# Tracing substitutions in a nanobody designed against a Diabrotica fatty acid-binding protein

The target was the liver-like fatty acid-binding protein of Diabrotica: MIPSGSYTVSDKGTFQDYLKAIGYSGDVVIFTLDVIHDGDRFTINEKHGDRVKSTTFTVGEEFDEIIMGKPVPSMASIDNDTLTIKNGDTTKTFTVTPTGLEILYKTQNASGTLIFKKD

The binder began as this nanobody (VHH): QVQLQESGGGLVQAGGSLRLSCAASGNTSRIYFMGWYRQAPGKEREFVAGINVFVGTLYADSVKGRFTISRDNAKNTVYLQMNSLKPEDTAVYYCAVEVASETPGGSDKGYWGQGTQVTVSS

Co-folded model of the target and the binder:
Amino acid sequence: MIPSGSYTVSDKGTFQDYLKAIGYSGDVVIFTLDVIHDGDRFTINEKHGDRVKSTTFTVGEEFDEIIMGKPVPSMASIDNDTLTIKNGDTTKTFTVTPTGLEILYKTQNASGTLIFKKD
Amino acid sequence: QVQLQESGGGLVQAGGSLRLSCAASGNTSRIYFMGWYRQAPGKEREFVAGINVFVGTLYADSVKGRFTISRDNAKNTVYLQMNSLKPEDTAVYYCAVEVASETPGGSDKGYWGQGTQVTVSS
Repeated sequence: MIPSGSYTVSDKGTFQDYLKAIGYSGDVVIFTLDVIHDGDRFTINEKHGDRVKSTTFTVGEEFDEIIMGKPVPSMASIDNDTLTIKNGDTTKTFTVTPTGLEILYKTQNASGTLIFKKD
Repeated sequence: QVQLQESGGGLVQAGGSLRLSCAASGNTSRIYFMGWYRQAPGKEREFVAGINVFVGTLYADSVKGRFTISRDNAKNTVYLQMNSLKPEDTAVYYCAVEVASETPGGSDKGYWGQGTQVTVSS
């Protein structure tokens, strides 16, 4: 299970290449991820300065995540220490690491990783 | 609540330029995405360009190199500079924003403007 806490980007890994492959330009900012959960109910906050993206869900229950201004039907699942969120044709997979966590972003034609250190 | 007001649409000859504006008002401090979609008659609404504060700027392939999106954070306003306009760019252009929930454990919300018409004559 992913520990609740604050995680900060420590290595952009291959995430910049992934964003370029799906059409983004510009640099990924260093941001903080708050993971908060009680049982199967999660809140994940992505924070940079005073800007926050907040997503709340219960594992196994469909929810909407707002992506590019649109609600996207989404589902979360847990297998051992791995949390996977499916947003349409895209997945985000959170894996615990010795120093924090890693997120694997994956679409049909591209993938990339972003690496966080636990604060 | 966030309210969106688009402006800057109109009629222009092919090869011309227009600049769209979208001003956000209300609870704007938690906006992390601002962008533009468009809808031509008989077609689905399609993404044009957007700015996400975490990951950067995204353009649809059909407008890349011709359109430029920018944002004035102090005014909570996003602009779309449209150059080298083609008849295929004719559509209603909608502003879109994503706003983080103010309540812990709450869900983010998306908001749309009412749209502004862009017509490009050949």

The site included hydrophobic target residues F15 and L19 in a helical region, a loop stretch from G23 to F31, strands bearing E46 to H48 and R51 to T56, and a loop at M68 and G69, near I66 and K70.

All structures and binding outcomes described here were computed predictions, not measurements. Numbering runs sequentially along each chain rather than by an antibody scheme. Each mutant was made from, and compared with, the best design so far, called the current lead.

## L58Y

Binder L58, in CDR2, became tyrosine. Its original contacts were unknown, because the starting design could not be placed reliably on the target. The mutant ranked lower and was dropped. Its placement was also uncertain, so no contacts explained the result.

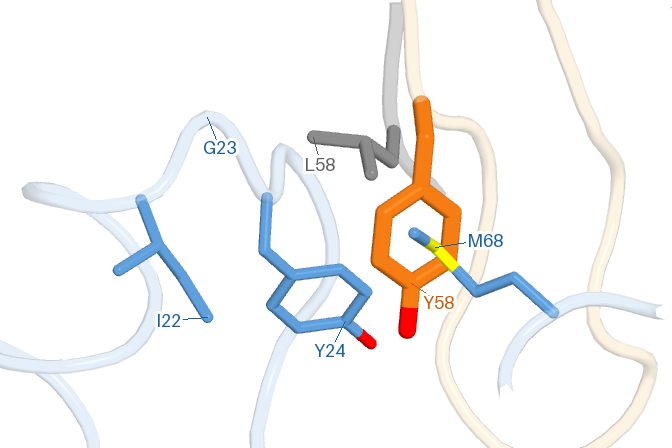
L58Y is shown with the old side chain in gray, the new one in orange, and target I22, G23, Y24 and M68 in blue. Here and below, any dashes link polar atoms that lie close in one sampled model; the text counts only contacts that most of the models share.

## F33W

Tryptophan replaced binder F33 in CDR1, whose partners were likewise unknown. The mutant outperformed the start in silico and became the current lead. The nanobody now had a defined placement, with W33 against target M68. The broader ring probably gave the flexible methionine a better surface to rest on.

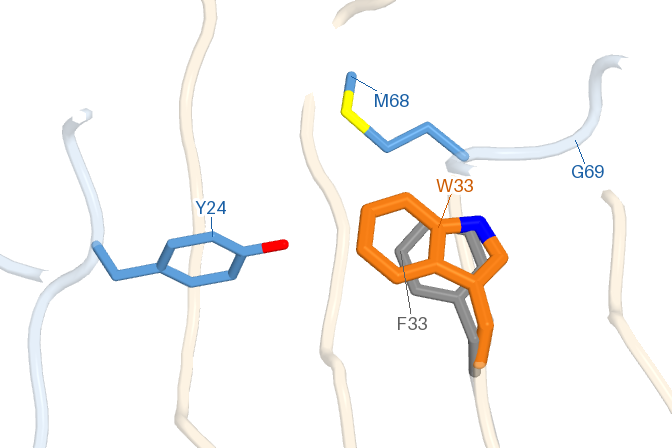
F33W is shown with target Y24, M68 and G69.

## G105T

Binder G105 in CDR3, whose backbone hydrogen-bonded to target R41 and T56, became threonine. The ranking was essentially unchanged, and glycine stayed. T105 only grazed those residues, but the backbone of binder P104 gained a hydrogen bond to target T56, perhaps offsetting the loss.

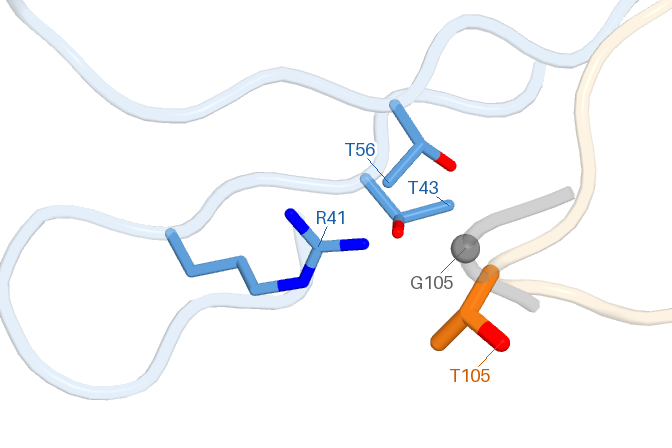
G105T is shown with target R41, T43 and T56.

## L58G/Y59H

Two CDR2 residues changed together: binder L58 had rested on target G23, Y24 and M68, while binder Y59 had no lasting contact. By the model, this mutant was less likely to bind, and it was discarded.

Both new residues merely brushed the target loop, and contacts elsewhere with target R51, V52 and K53 disappeared. Losing the leucine's hydrophobic bridge between two loops was a plausible cause, although neither substitution was tested alone.

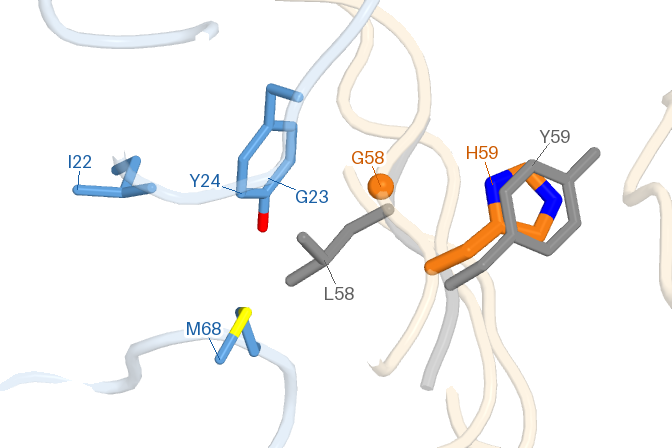
L58G/Y59H is shown with target I22, G23, Y24 and M68.

## A100E

Glutamate replaced binder A100, a CDR3 residue lying against target V52 and K53. The mutant underperformed in silico, so alanine remained.

E100 formed a salt bridge with target R51 and a hydrogen bond to the V52 backbone. Other contacts appeared, but binder T28, R30 and V53 lost theirs with this strand. The longer side chain may have forced a rearrangement that cost more than the charge pair returned.

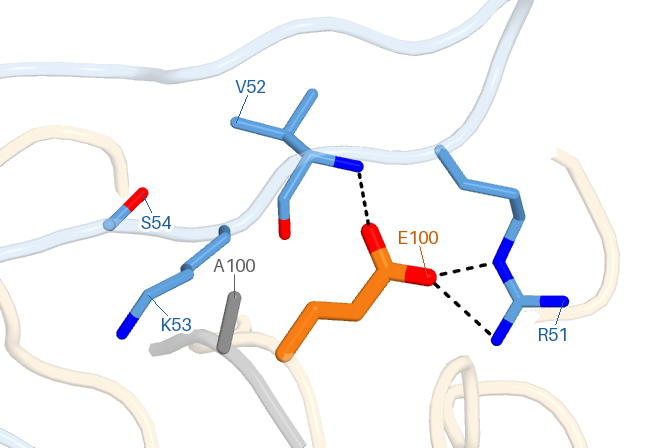
A100E is shown with target R51 through S54.

## Y32K/G105R

This mutant added positive charges in CDR1 and CDR3. Binder Y32 had leaned on target V52 and K53, and the binder G105 backbone had hydrogen-bonded to target R41 and T56. The pair ranked far lower and was rejected. No reliable complex emerged. Repulsion from target R41, R51 and K53 was possible, but neither substitution could be singled out.

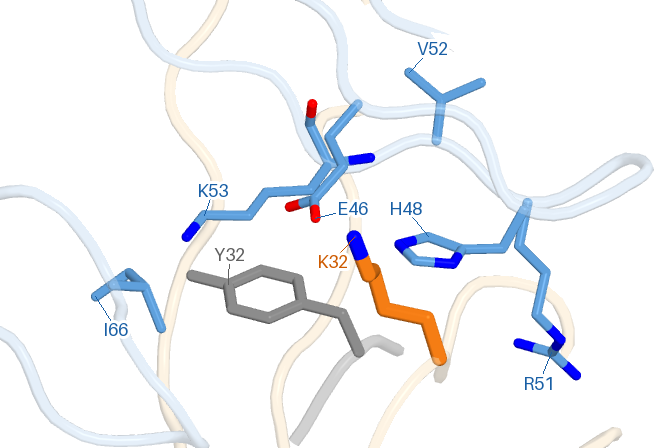
Y32K is shown with target residues including R51, V52 and K53.

## G56A

Binder G56 in CDR2, in faint contact with target Y24 and S25, became alanine. This was predicted to diminish binding and was not kept. The model could no longer settle on a placement. The turn may have needed glycine's backbone freedom, or lacked room for a methyl group.

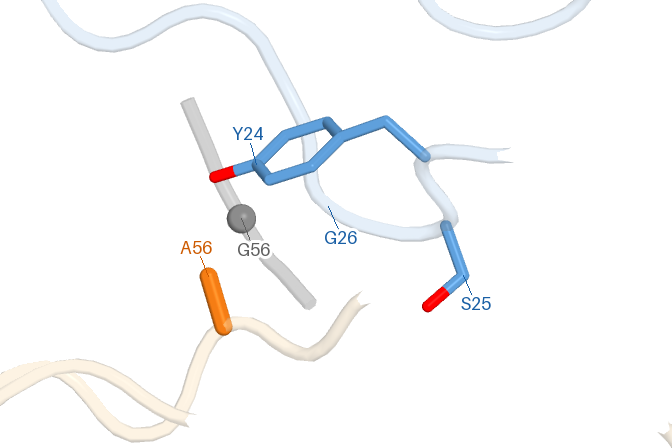
G56A is shown with target Y24, S25 and G26.

## Y32S

Serine replaced binder Y32, removing the ring that lay against target V52 and K53. The mutant ranked far higher and became the current lead, retaining F33W.

S32 hardly touched those residues, and binder R30 and A100 lost some packing. However, binder E98 gained a salt bridge with target K53, binder D108 settled against the same lysine, and binder S107 hydrogen-bonded to the target T56 backbone. The tyrosine had probably obstructed CDR3, suggesting that a residue can make contacts of its own while preventing better ones.

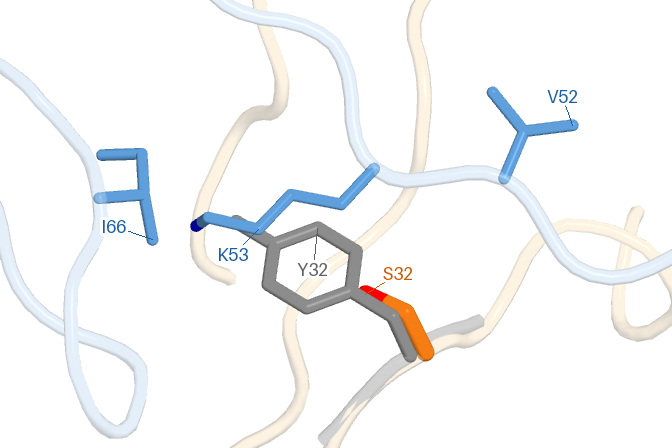
Y32S is shown with target V52, K53 and I66.

## F54M

Binder F54 in CDR2 became methionine. It had nestled among target V29, F31, E46, K47, H48 and K53, sharing a backbone hydrogen bond with V29. The model judged the mutant far less likely to bind, and the current lead stood. No dependable placement remained, perhaps because a flexible chain could not fill the space as a flat ring did.

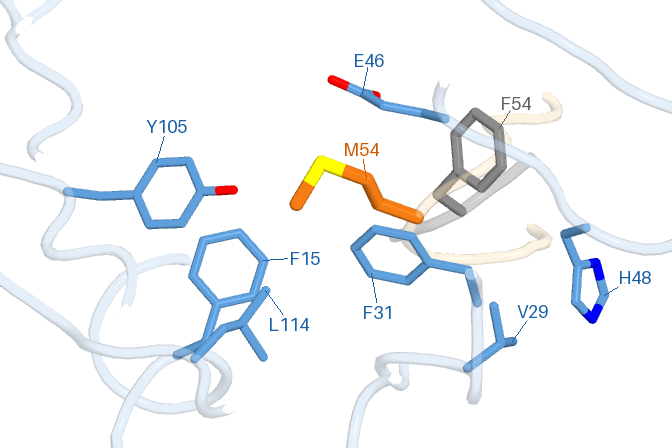
F54M is shown with target residues including V29, F31, E46 and H48.

## F54L

Leucine replaced the same binder F54, in its niche between target V29, F31 and the neighboring strands. This mutant underperformed by a wide margin in silico and was set aside. Its contacts could not be assigned. Together with methionine, it suggested that hydrophobicity alone was insufficient and that the ring's shape mattered.

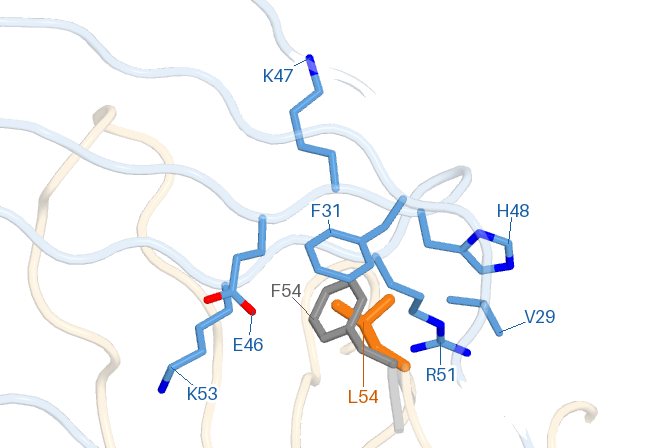
F54L is overlaid on the earlier design's pose, with target residues including V29, F31, H48 and K53.

## E98Y

Binder E98 in CDR3 became tyrosine. The glutamate had paired with target K53, lain against I66 and G69, and hydrogen-bonded to the M68 and G69 backbone. Predicted binding diminished sharply, so E98 stayed. The mutant had no trustworthy placement. A bulky, neutral phenol presumably could not replace a carboxylate that linked the lysine to the loop.

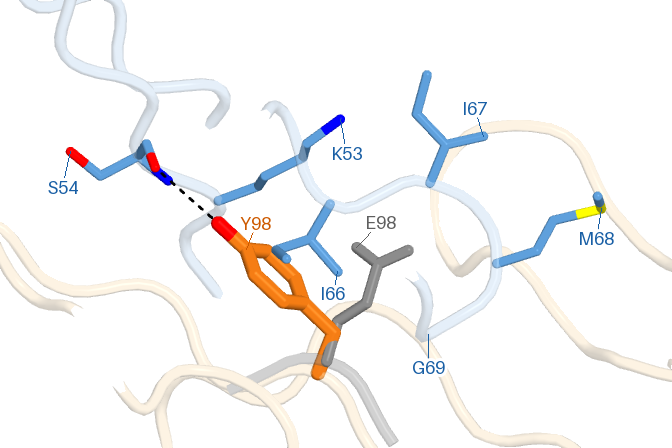
E98Y is shown with target K53, S54 and I66 through G69.

## Y59R/G110A

Binder Y59 in CDR2, which had no persistent partner, became arginine. Binder G110 in CDR3, which skimmed target I66 and G69, became alanine. The pair ranked higher, and both entered the current lead.

R59 also lacked a steady partner, whereas A110 rested on target G69 and binder S32 now pressed against target K53. The added methyl may have filled a small gap, but the gain could not be assigned to either substitution.

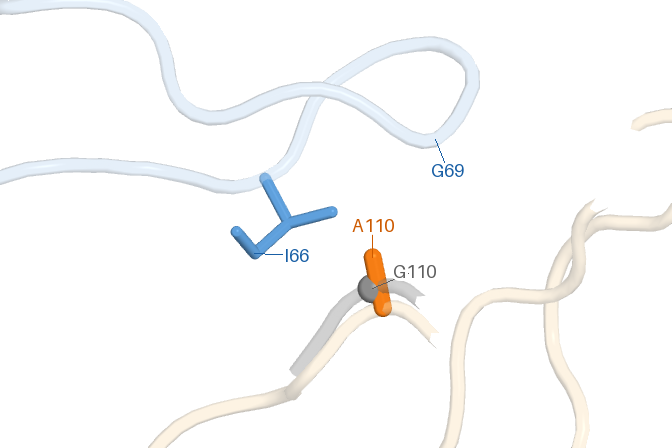
G110A is shown with target I66 and G69.

## T57M

Methionine replaced binder T57 in CDR2, which had hydrogen-bonded to target S25 through both backbone and side chain. The mutant ranked far below the current lead and was dropped. M57 made only glancing contact with target S25 and G26, and the hydrogen bonds were gone. Short, branched threonine probably helped hold the two backbones together.

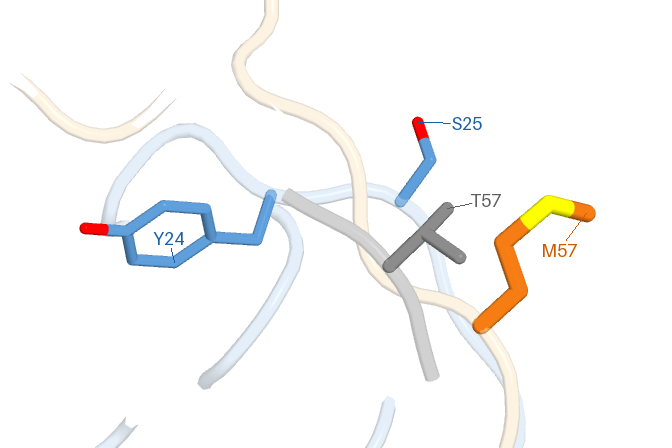
T57M is shown with target Y24 and S25.

## I31P/V55F

Binder I31 in CDR1, which grazed target R51, became proline. Binder V55 in CDR2, which sat against target F15, L19 and Y24, became phenylalanine. The pair was predicted to boost binding and became the current lead.

F55 kept the valine's partners and also reached target F31, while the binder P31 backbone hydrogen-bonded to target R51. Binder R30 and W112 gained contacts with target R51 and G69, respectively, though binder F54 lost target V52. Fuller hydrophobic packing and a stiffer CDR1 were both plausible contributors, and this mutant did not separate them.

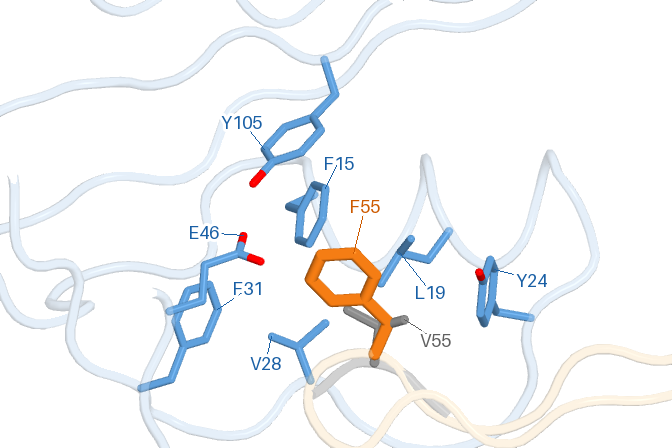
V55F is shown with target residues including F15, L19, Y24 and F31.

## S32D

Aspartate replaced binder S32, which lightly contacted target V52 and K53. The mutant performed about equally in silico, and serine was retained. D32 fitted more closely against both residues but formed no salt bridge. Small size seemed to matter more here than negative charge.

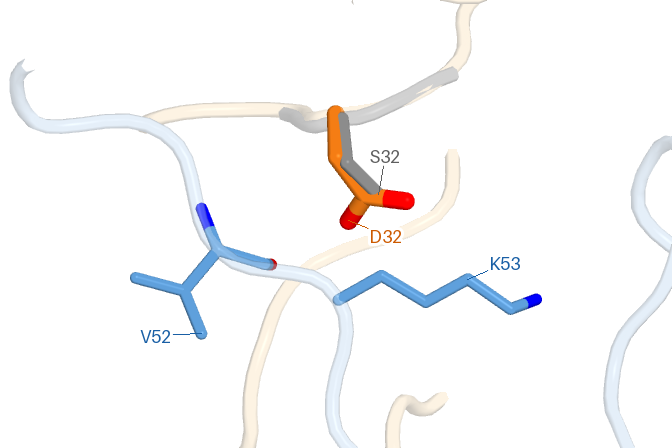
S32D is shown with target V52 and K53.

## The resulting design

The best design overall carried I31P/Y32S/F33W/V55F/Y59R/G110A: QVQLQESGGGLVQAGGSLRLSCAASGNTSRPSWMGWYRQAPGKEREFVAGINVFFGTLRADSVKGRFTISRDNAKNTVYLQMNSLKPEDTAVYYCAVEVASETPGGSDKAYWGQGTQVTVSS

It ranked far higher than the start, and its interface was predicted with confidence.

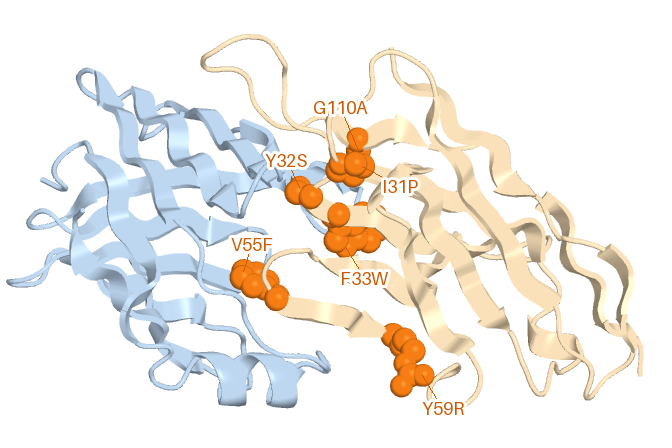
The final complex is shown with the target in pale blue, the binder in pale orange and the substituted side chains as orange spheres.

## What this target wants from a binder

In CDR2, the predictions favored phenylalanine at binder position 54, beside target V29, F31 and H48, and a hydrophobic residue at 55, facing target F15, L19 and Y24. Phenylalanine there ranked higher when introduced with binder P31. Along the target's G23 to S25 loop, the preferred binder residues were G56, a hydrogen-bonding T57 and L58.

In CDR1 and CDR3, the model favored tryptophan at 33 against target M68, and glutamate at 98 linking target K53 to the M68 and G69 backbone. Small side chains suited binder positions 32 and 100. Alanine fitted at 110, though it was tested only alongside Y59R.

The predictions argued against aliphatic replacements for binder F54, a bulky neutral residue at 98, and added bulk at 32, 56, 57 or 100. They also disfavored adding positive charges at 32 and 105 together, opposite the target's basic residues.